The target is Endodeoxyribonuclease 1.

Target sequence: MSRNKFEAAFAKSNPHFEYETKKFPYLVTHTYTPDFINPSTGQIFETKGRFTSADRSKHLAIKSQHPELDITLVFQRPQNKIRKGSKTSYADWCDKYGIKWMDGSKI

Starting binder sequence: RKYDYELKNLNILEKDGKFTVFILLSYASIKDPEEDERFLIFQKTFDTEEDAKRFAQAFLEAFADYLNQ

A model of the two together, with the target as the first chain:
């Protein structure tokens, strides 16, 4: 159904139009800029307060496409859950997918 | 169907004269909201950029068909 008043008015004026019946994937190119790089070692450190689904898919894509990058996620609260109701912490998720992380609360 | 699939990322990278298509999908249970989202990573390497692009376009078309069933 319509998501807002303007959209609803348009649908009412055009009752034969199809609403949200088709989907078309499209590509967007993204670039990754590391938060921090140790120039002596080349290690990348990426600080995170929240670790969203978008963040998780982003870091899986980066690891897959740039396996030479030495990336560690620095979590403010690594014990936080990936989603309301999940038993999986940020740390647990990273361990499952082979992504390095550290507890940033003691830095 | 049991799972919803989403296309999260598709990219083509050149390394050492070869072209690799990277595909990241996620899937989540339709019936169990407590089940965590999972991921699938596919990659395929081609000798030419044209073949990699053709494969990527074919995948996008197949995925569009999936989304519209």
């Amino acid at each position: 159904m319509s998501r807002n008043k303007f959209e609803a008015a348009f649908a009412k004026s055009n009752p034969h139009f199809e609403y949200e019946t088709k989907k078309f994937p499209y590509l967007v190119t993204h670039t990754y800029t590391p938060d921090f790089i140790n120039p002596s070692t080349g290690q990348i450190f990426e600080t995170k307060g929240r670790f969203t689904s978008a963040d998780r898919s982003k870091h899986l894509a980066i690891k897959s496409q740039h396996p030479e990058l030495d990336i560690t996620l620095v979590f403010q609260r690594p014990q936080n859950k990936i989603r309301k109701g999940s038993k999986t912490s940020y740390a647990d998720w990273c361990d499952k997918y082979g992504i390095k992380w550290m507890d940033g609360s003691k830095i | 169907r049991k799972y919803d699939y989403e296309l999260k990322n598709l990219n083509i990278l050149e390394k050492d004269g070869k072209f690799t298509v990277f595909i990241l999908l996620s899937y989540a249970s339709i019936k169990d909201p407590e089940e965590d989202e999972r991921f699938l990573i596919f990659q395929k390497t081609f000798d030419t950029e044209e073949d990699a692009k053709r494969f990527a376009q074919a995948f996008l078309e197949a995925f569009a068909d999936y989304l519209n069933q």

All structures and binding outcomes here come from computation, not measurement.

## Design 1: D36Q

The starting binder is the first reference. Its loop residue D36 forms a salt bridge with target R83, hydrogen-bonds to S86 and T88, and packs against I82. Can glutamine stand in?

Result: Predicted binding is weaker. Q36 only rests against R83, suggesting that this site needs aspartate's short, charged side chain.

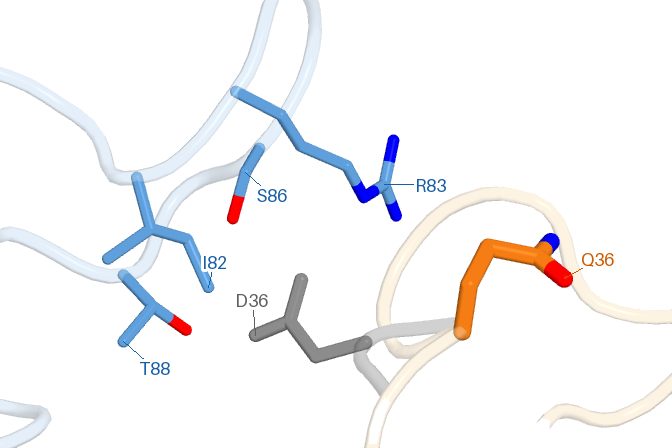
D36Q with target I82, R83, S86 and T88; in close-ups, old side chains are gray, new ones orange and target residues blue. Each close-up shows one of several predicted models, with close polar atoms joined by dashes; the discussion ignores those that don't recur across predictions.

## Design 2: L10K/L67N

Binder L10, on strand 1, touches target L27, while L67, on the helix, touches target K23. What if both become polar?

Result: This design is expected to be a much weaker binder. Both contacts persist, but binder L60 and A64 lose target L27 and P25. The helix may sit less snugly, though either substitution could be responsible.

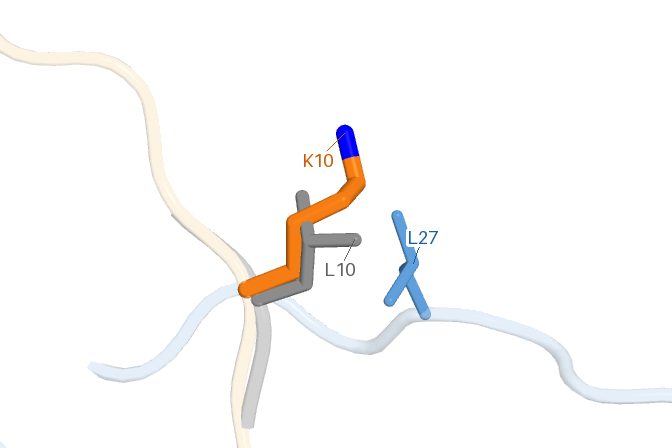
L10K beside target L27.

## Design 3: L13E/L67H

On strand 1, binder L13 packs against target Q65; L67 lies against target K23. How do glutamate and histidine fare?

Result: The pair weakens predicted binding. E13 hydrogen-bonds to target H66, H67 stays on K23, and binder D4 and E6 gain salt bridges to K23. These polar gains may not repay the loss of leucine packing.

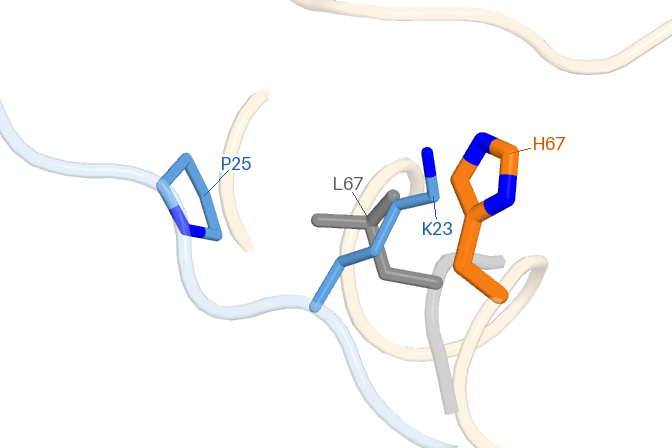
L67H with target K23 and P25.

## Design 4: F39I/A64L

Binder F39, on strand 3, covers target S57, L60, W93 and Y97, and helix residue A64 meets target P25. What comes of shrinking one and enlarging the other?

Result: A weaker binder is expected. I39 packs only on target L60, adding a backbone hydrogen bond to Y97. L64 reaches target K23 as well as P25, but binder N68 loses K23. Either lost contact area could matter.

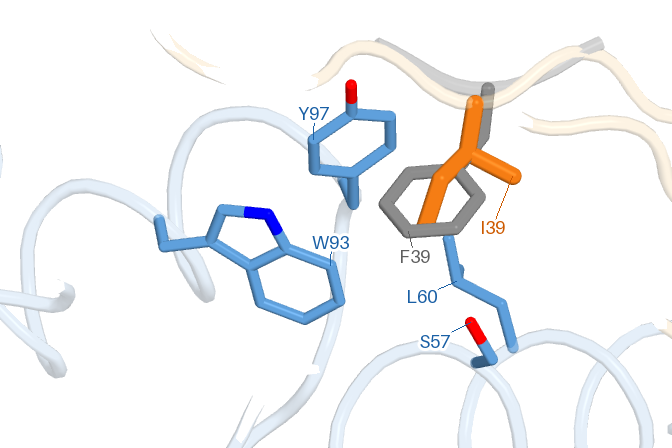
F39I with target S57, L60, W93 and Y97.

## Design 5: L24V/Q43K

Binder L24, on strand 2, contacts target S57, L60 and A61; Q43, on strand 3, grazes S64. What do valine and lysine do here?

Result: Predicted binding is stronger, and this design becomes the reference. V24 touches only A61, and K43 still grazes S64. Binder F39 gains target R56, and I41 shifts from target S64 to L60. The sheet may settle more closely, but neither substitution can be credited alone.

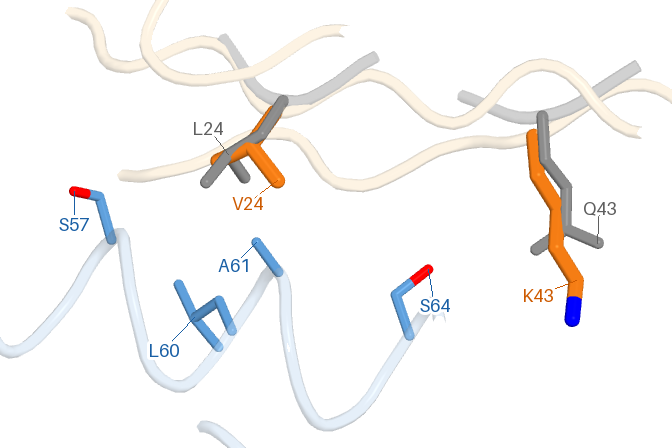
L24V/Q43K with target S57, L60, A61 and S64.

## Design 6: E34Q

Binder loop residue E34 makes a backbone hydrogen bond with target R83. Does its charge matter?

Result: Predicted binding is essentially unchanged, so the reference stays. Q34 keeps the bond, which probably depends little on the side chain.

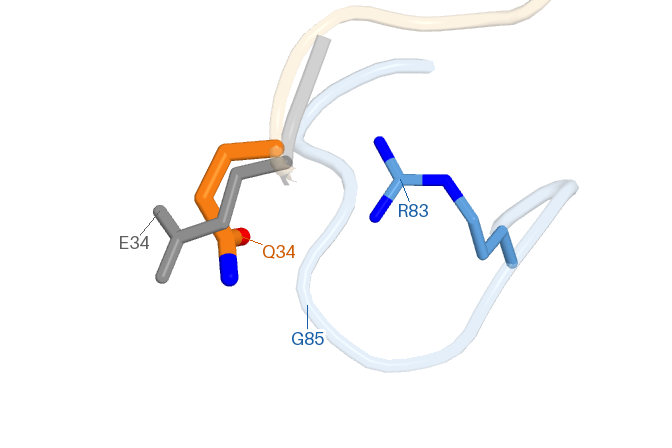
E34Q with target R83 and G85.

## Design 7: N11L

On strand 1, binder N11 both packs against and hydrogen-bonds to target Q65. Will similarly sized leucine serve?

Result: Predicted binding is far weaker. L11 keeps the packing, but its side chain cannot hydrogen-bond, likely leaving the Q65 amide short of a partner.

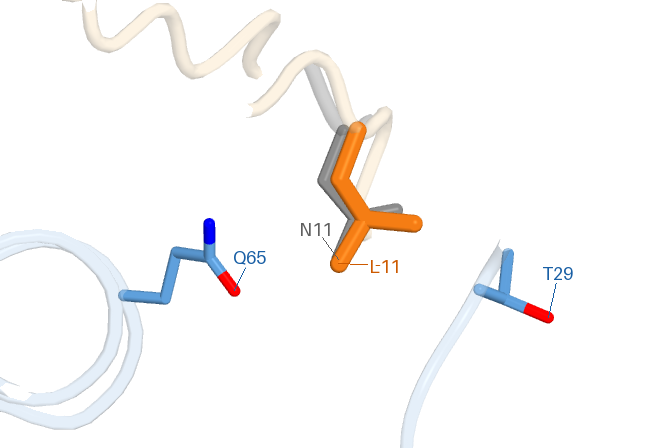
N11L with target T29 and Q65.

## Design 8: F39I/N68Y

Binder F39 now spans target R56, S57, L60, W93 and Y97. Helix residue N68 touches target K23 and hydrogen-bonds to its backbone. What happens with isoleucine and tyrosine?

Result: The design is expected to bind much more weakly. I39 loses W93 and Y97, while Y68 gives up K23 and merely brushes target T21 and K22. Both losses plausibly contribute.

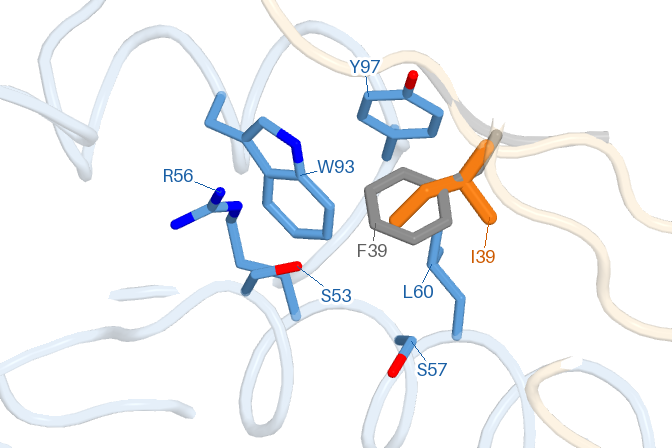
F39I with target R56, S57, L60, W93 and Y97.

## Design 9: D36Y/E37Q

In the binder loop, D36 pairs with target R83, while E37 pairs with R56 and hydrogen-bonds to S53. How does a version without these two charges compare?

Result: Predicted binding is much weaker, and the binder cannot be placed reliably. Removing the partners of both arginines is a plausible cause, as is tyrosine's bulk.

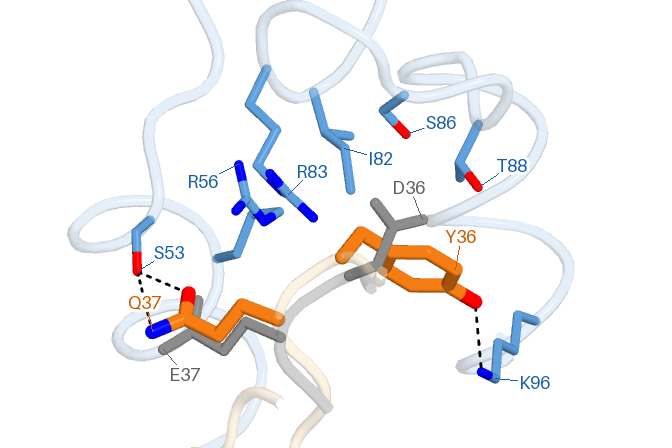
D36Y/E37Q with target S53, R56, R83, S86 and T88.

## Design 10: K43N

Binder K43 only skims target S64. Does asparagine make a difference?

Result: The design is expected to bind about equally well and is not kept. N43 skims S64 too, so lysine's charge seems dispensable.

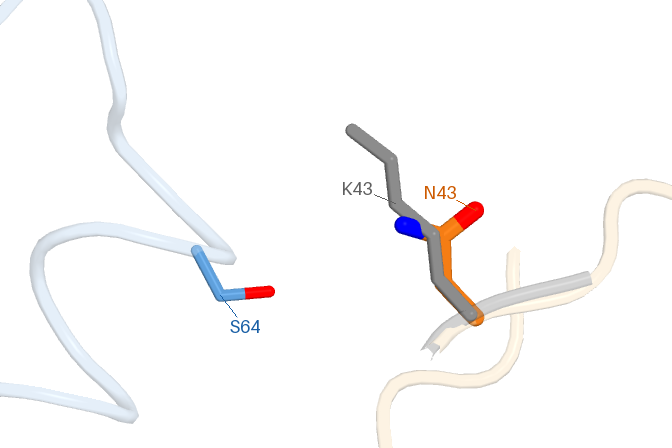
K43N beside target S64.

## Design 11: F39S

Binder F39 lies across target R56, S57, L60, W93 and Y97, with a backbone hydrogen bond to Y97. What does small, polar serine do?

Result: A far weaker binder is predicted. S39 retains only the Y97 contacts. This single substitution suggests that broad side-chain coverage matters and that the backbone bond cannot replace it.

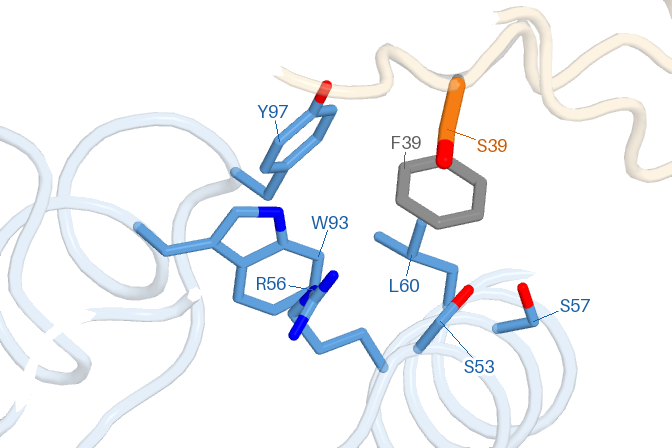
F39S with target R56, S57, L60, W93 and Y97.

## Design 12: F22T/F39W

Binder F22, on strand 2, rests on target S64 and Q65, and F39 covers the patch around W93. What if one ring goes and the other grows?

Result: Predicted binding is much weaker, with no dependable model of the complex. Threonine may cover too little or tryptophan may crowd its site; the two cannot be separated.

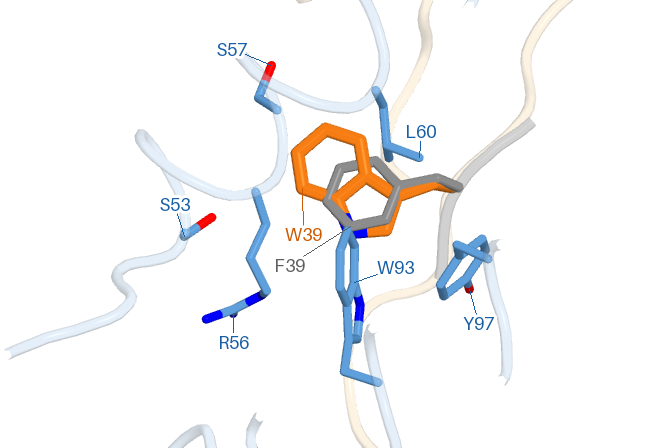
F39W with target S57, L60, W93 and Y97.

## Design 13: K43I

Binder K43 has just its glancing contact with target S64. How does a hydrophobic side chain compare?

Result: This design is expected to be a weaker binder. I43 makes the same glancing contact, so the interface offers no clear explanation. Since asparagine is tolerated, the position may prefer polar residues.

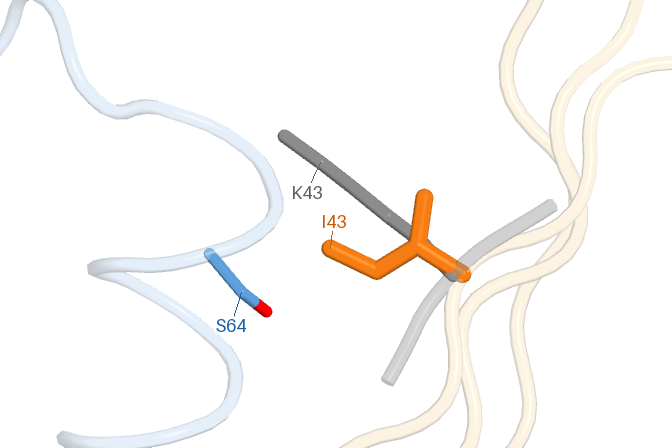
K43I beside target S64.

## Design 14: E35P

Binder loop residue E35 hardly contacts target R83. What does rigid proline change?

Result: Predicted binding is weaker, although P35 gains a backbone hydrogen bond with R83. The contacts do not account for this; restricted loop geometry or the lost charge might.

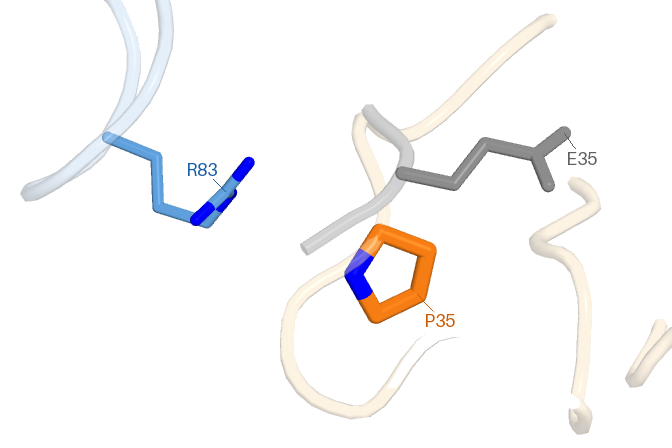
E35P beside target R83.

## Design 15: E35D/D36F

Binder E35 brushes target R83, while D36 engages I82, R83, S86 and T88. How do a shorter acid and an aromatic ring fare?

Result: Binding is predicted to be far weaker. F36 packs on I82 and R83 without the salt bridge or hydrogen bonds, D35 makes no lasting contact, and binder E34 loses R83. As with Q36, losing aspartate's polar network is a likely cost.

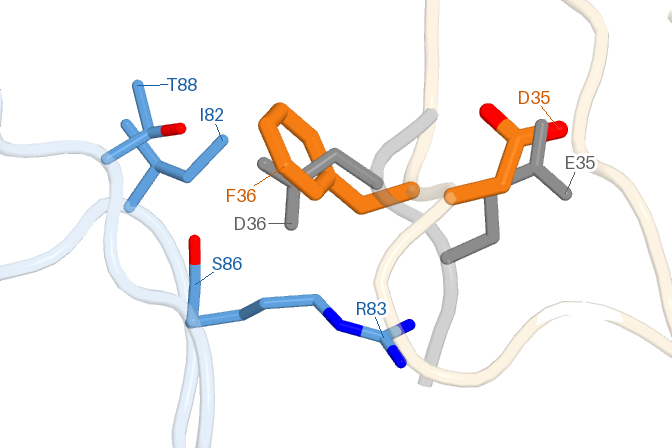
E35D/D36F with target I82, R83, S86 and T88.

## Design 16: L10Y/V24F

Binder L10 touches target L27, and V24 touches target A61. What do two aromatic side chains bring?

Result: A much weaker binder is expected. Y10 stays on L27 and F24 reaches target S57, L60 and A61, but binder F22 loses S64, and F39 loses R56 and its bond to Y97. The added bulk may displace these neighbours.

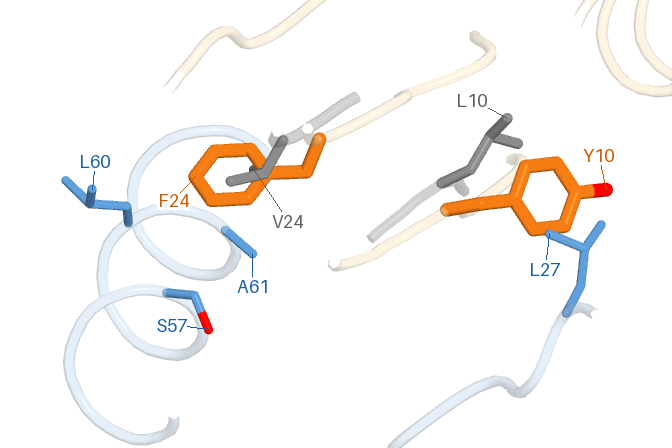
L10Y/V24F with target L27, S57, L60 and A61.

## Design 17: V24P

Binder V24 meets target A61 from strand 2. Can similarly sized proline take its place?

Result: Predicted binding is far weaker, and no trustworthy arrangement emerges. Proline lacks a backbone NH and probably disrupts the sheet.

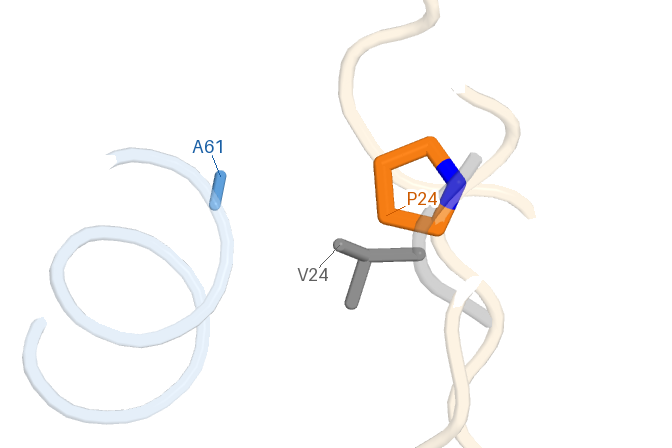
V24P beside target A61.

## Design 18: F39Y

The ring of binder F39 contacts target R56, S57, L60, W93 and Y97. What does an added hydroxyl do?

Result: Predicted binding stays about level, and the reference stands. Y39 loses R56, S57 and the backbone bond but still packs on L60, W93 and Y97, suggesting that these three matter most.

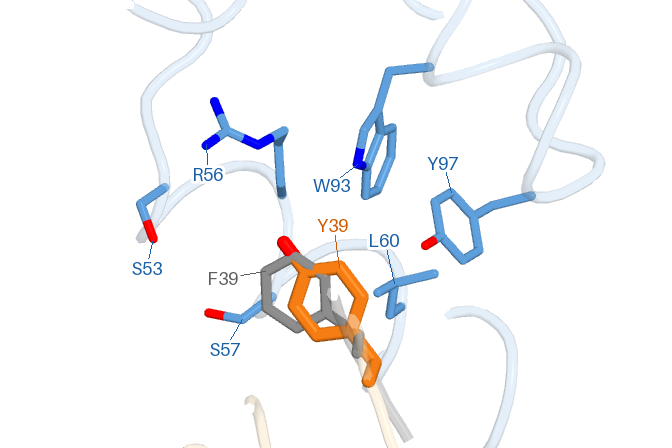
F39Y with target R56, S57, L60, W93 and Y97.

## Design 19: K8R

On strand 1, binder K8 packs against target S57. Does arginine, with the same charge, behave differently?

Result: The design is expected to be a stronger binder and becomes the reference. R8 keeps the packing and hydrogen-bonds to S57 and to both the side chain and backbone of target S53. Its guanidinium group offers several donors, which likely suits these serines.

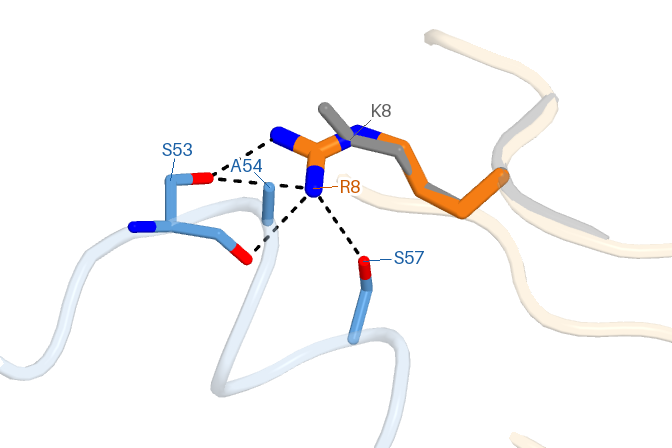
K8R with target S53, A54 and S57.

## What the target wants

The best design overall carries K8R/L24V/Q43K.

Final binder sequence: RKYDYELRNLNILEKDGKFTVFIVLSYASIKDPEEDERFLIFKKTFDTEEDAKRFAQAFLEAFADYLNQ

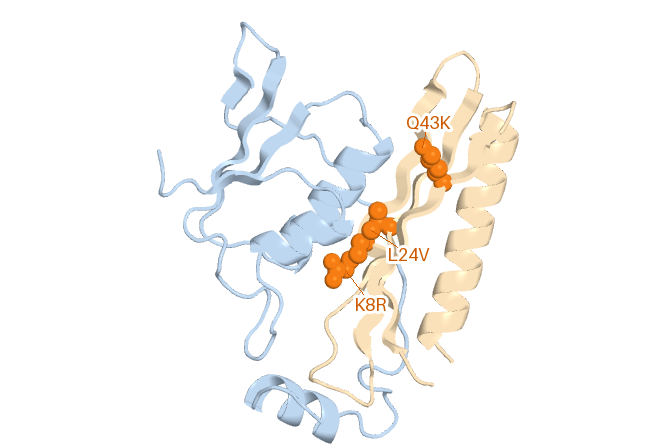
The final complex, with the target pale blue, the binder pale orange and side chains that differ from the start as orange spheres.

The predictions favor phenylalanine or tyrosine at binder position 39, against target L60, W93 and Y97. They also favor precise polar partners: binder R8 for target S53 and S57, N11 for Q65, and D36 for R83, S86 and T88. Valine suits binder position 24, though that evidence comes from paired substitutions. Binder L10, L13, F22, E37, A64, L67 and N68 seem worth keeping, with the same caveat.

Binder positions 34 and 43 accept the polar alternatives tried. The predictions disfavor proline at 24 or 35, isoleucine at 43, a small side chain at 39, and trading the hydrogen bonds of N11 or D36 for packing alone.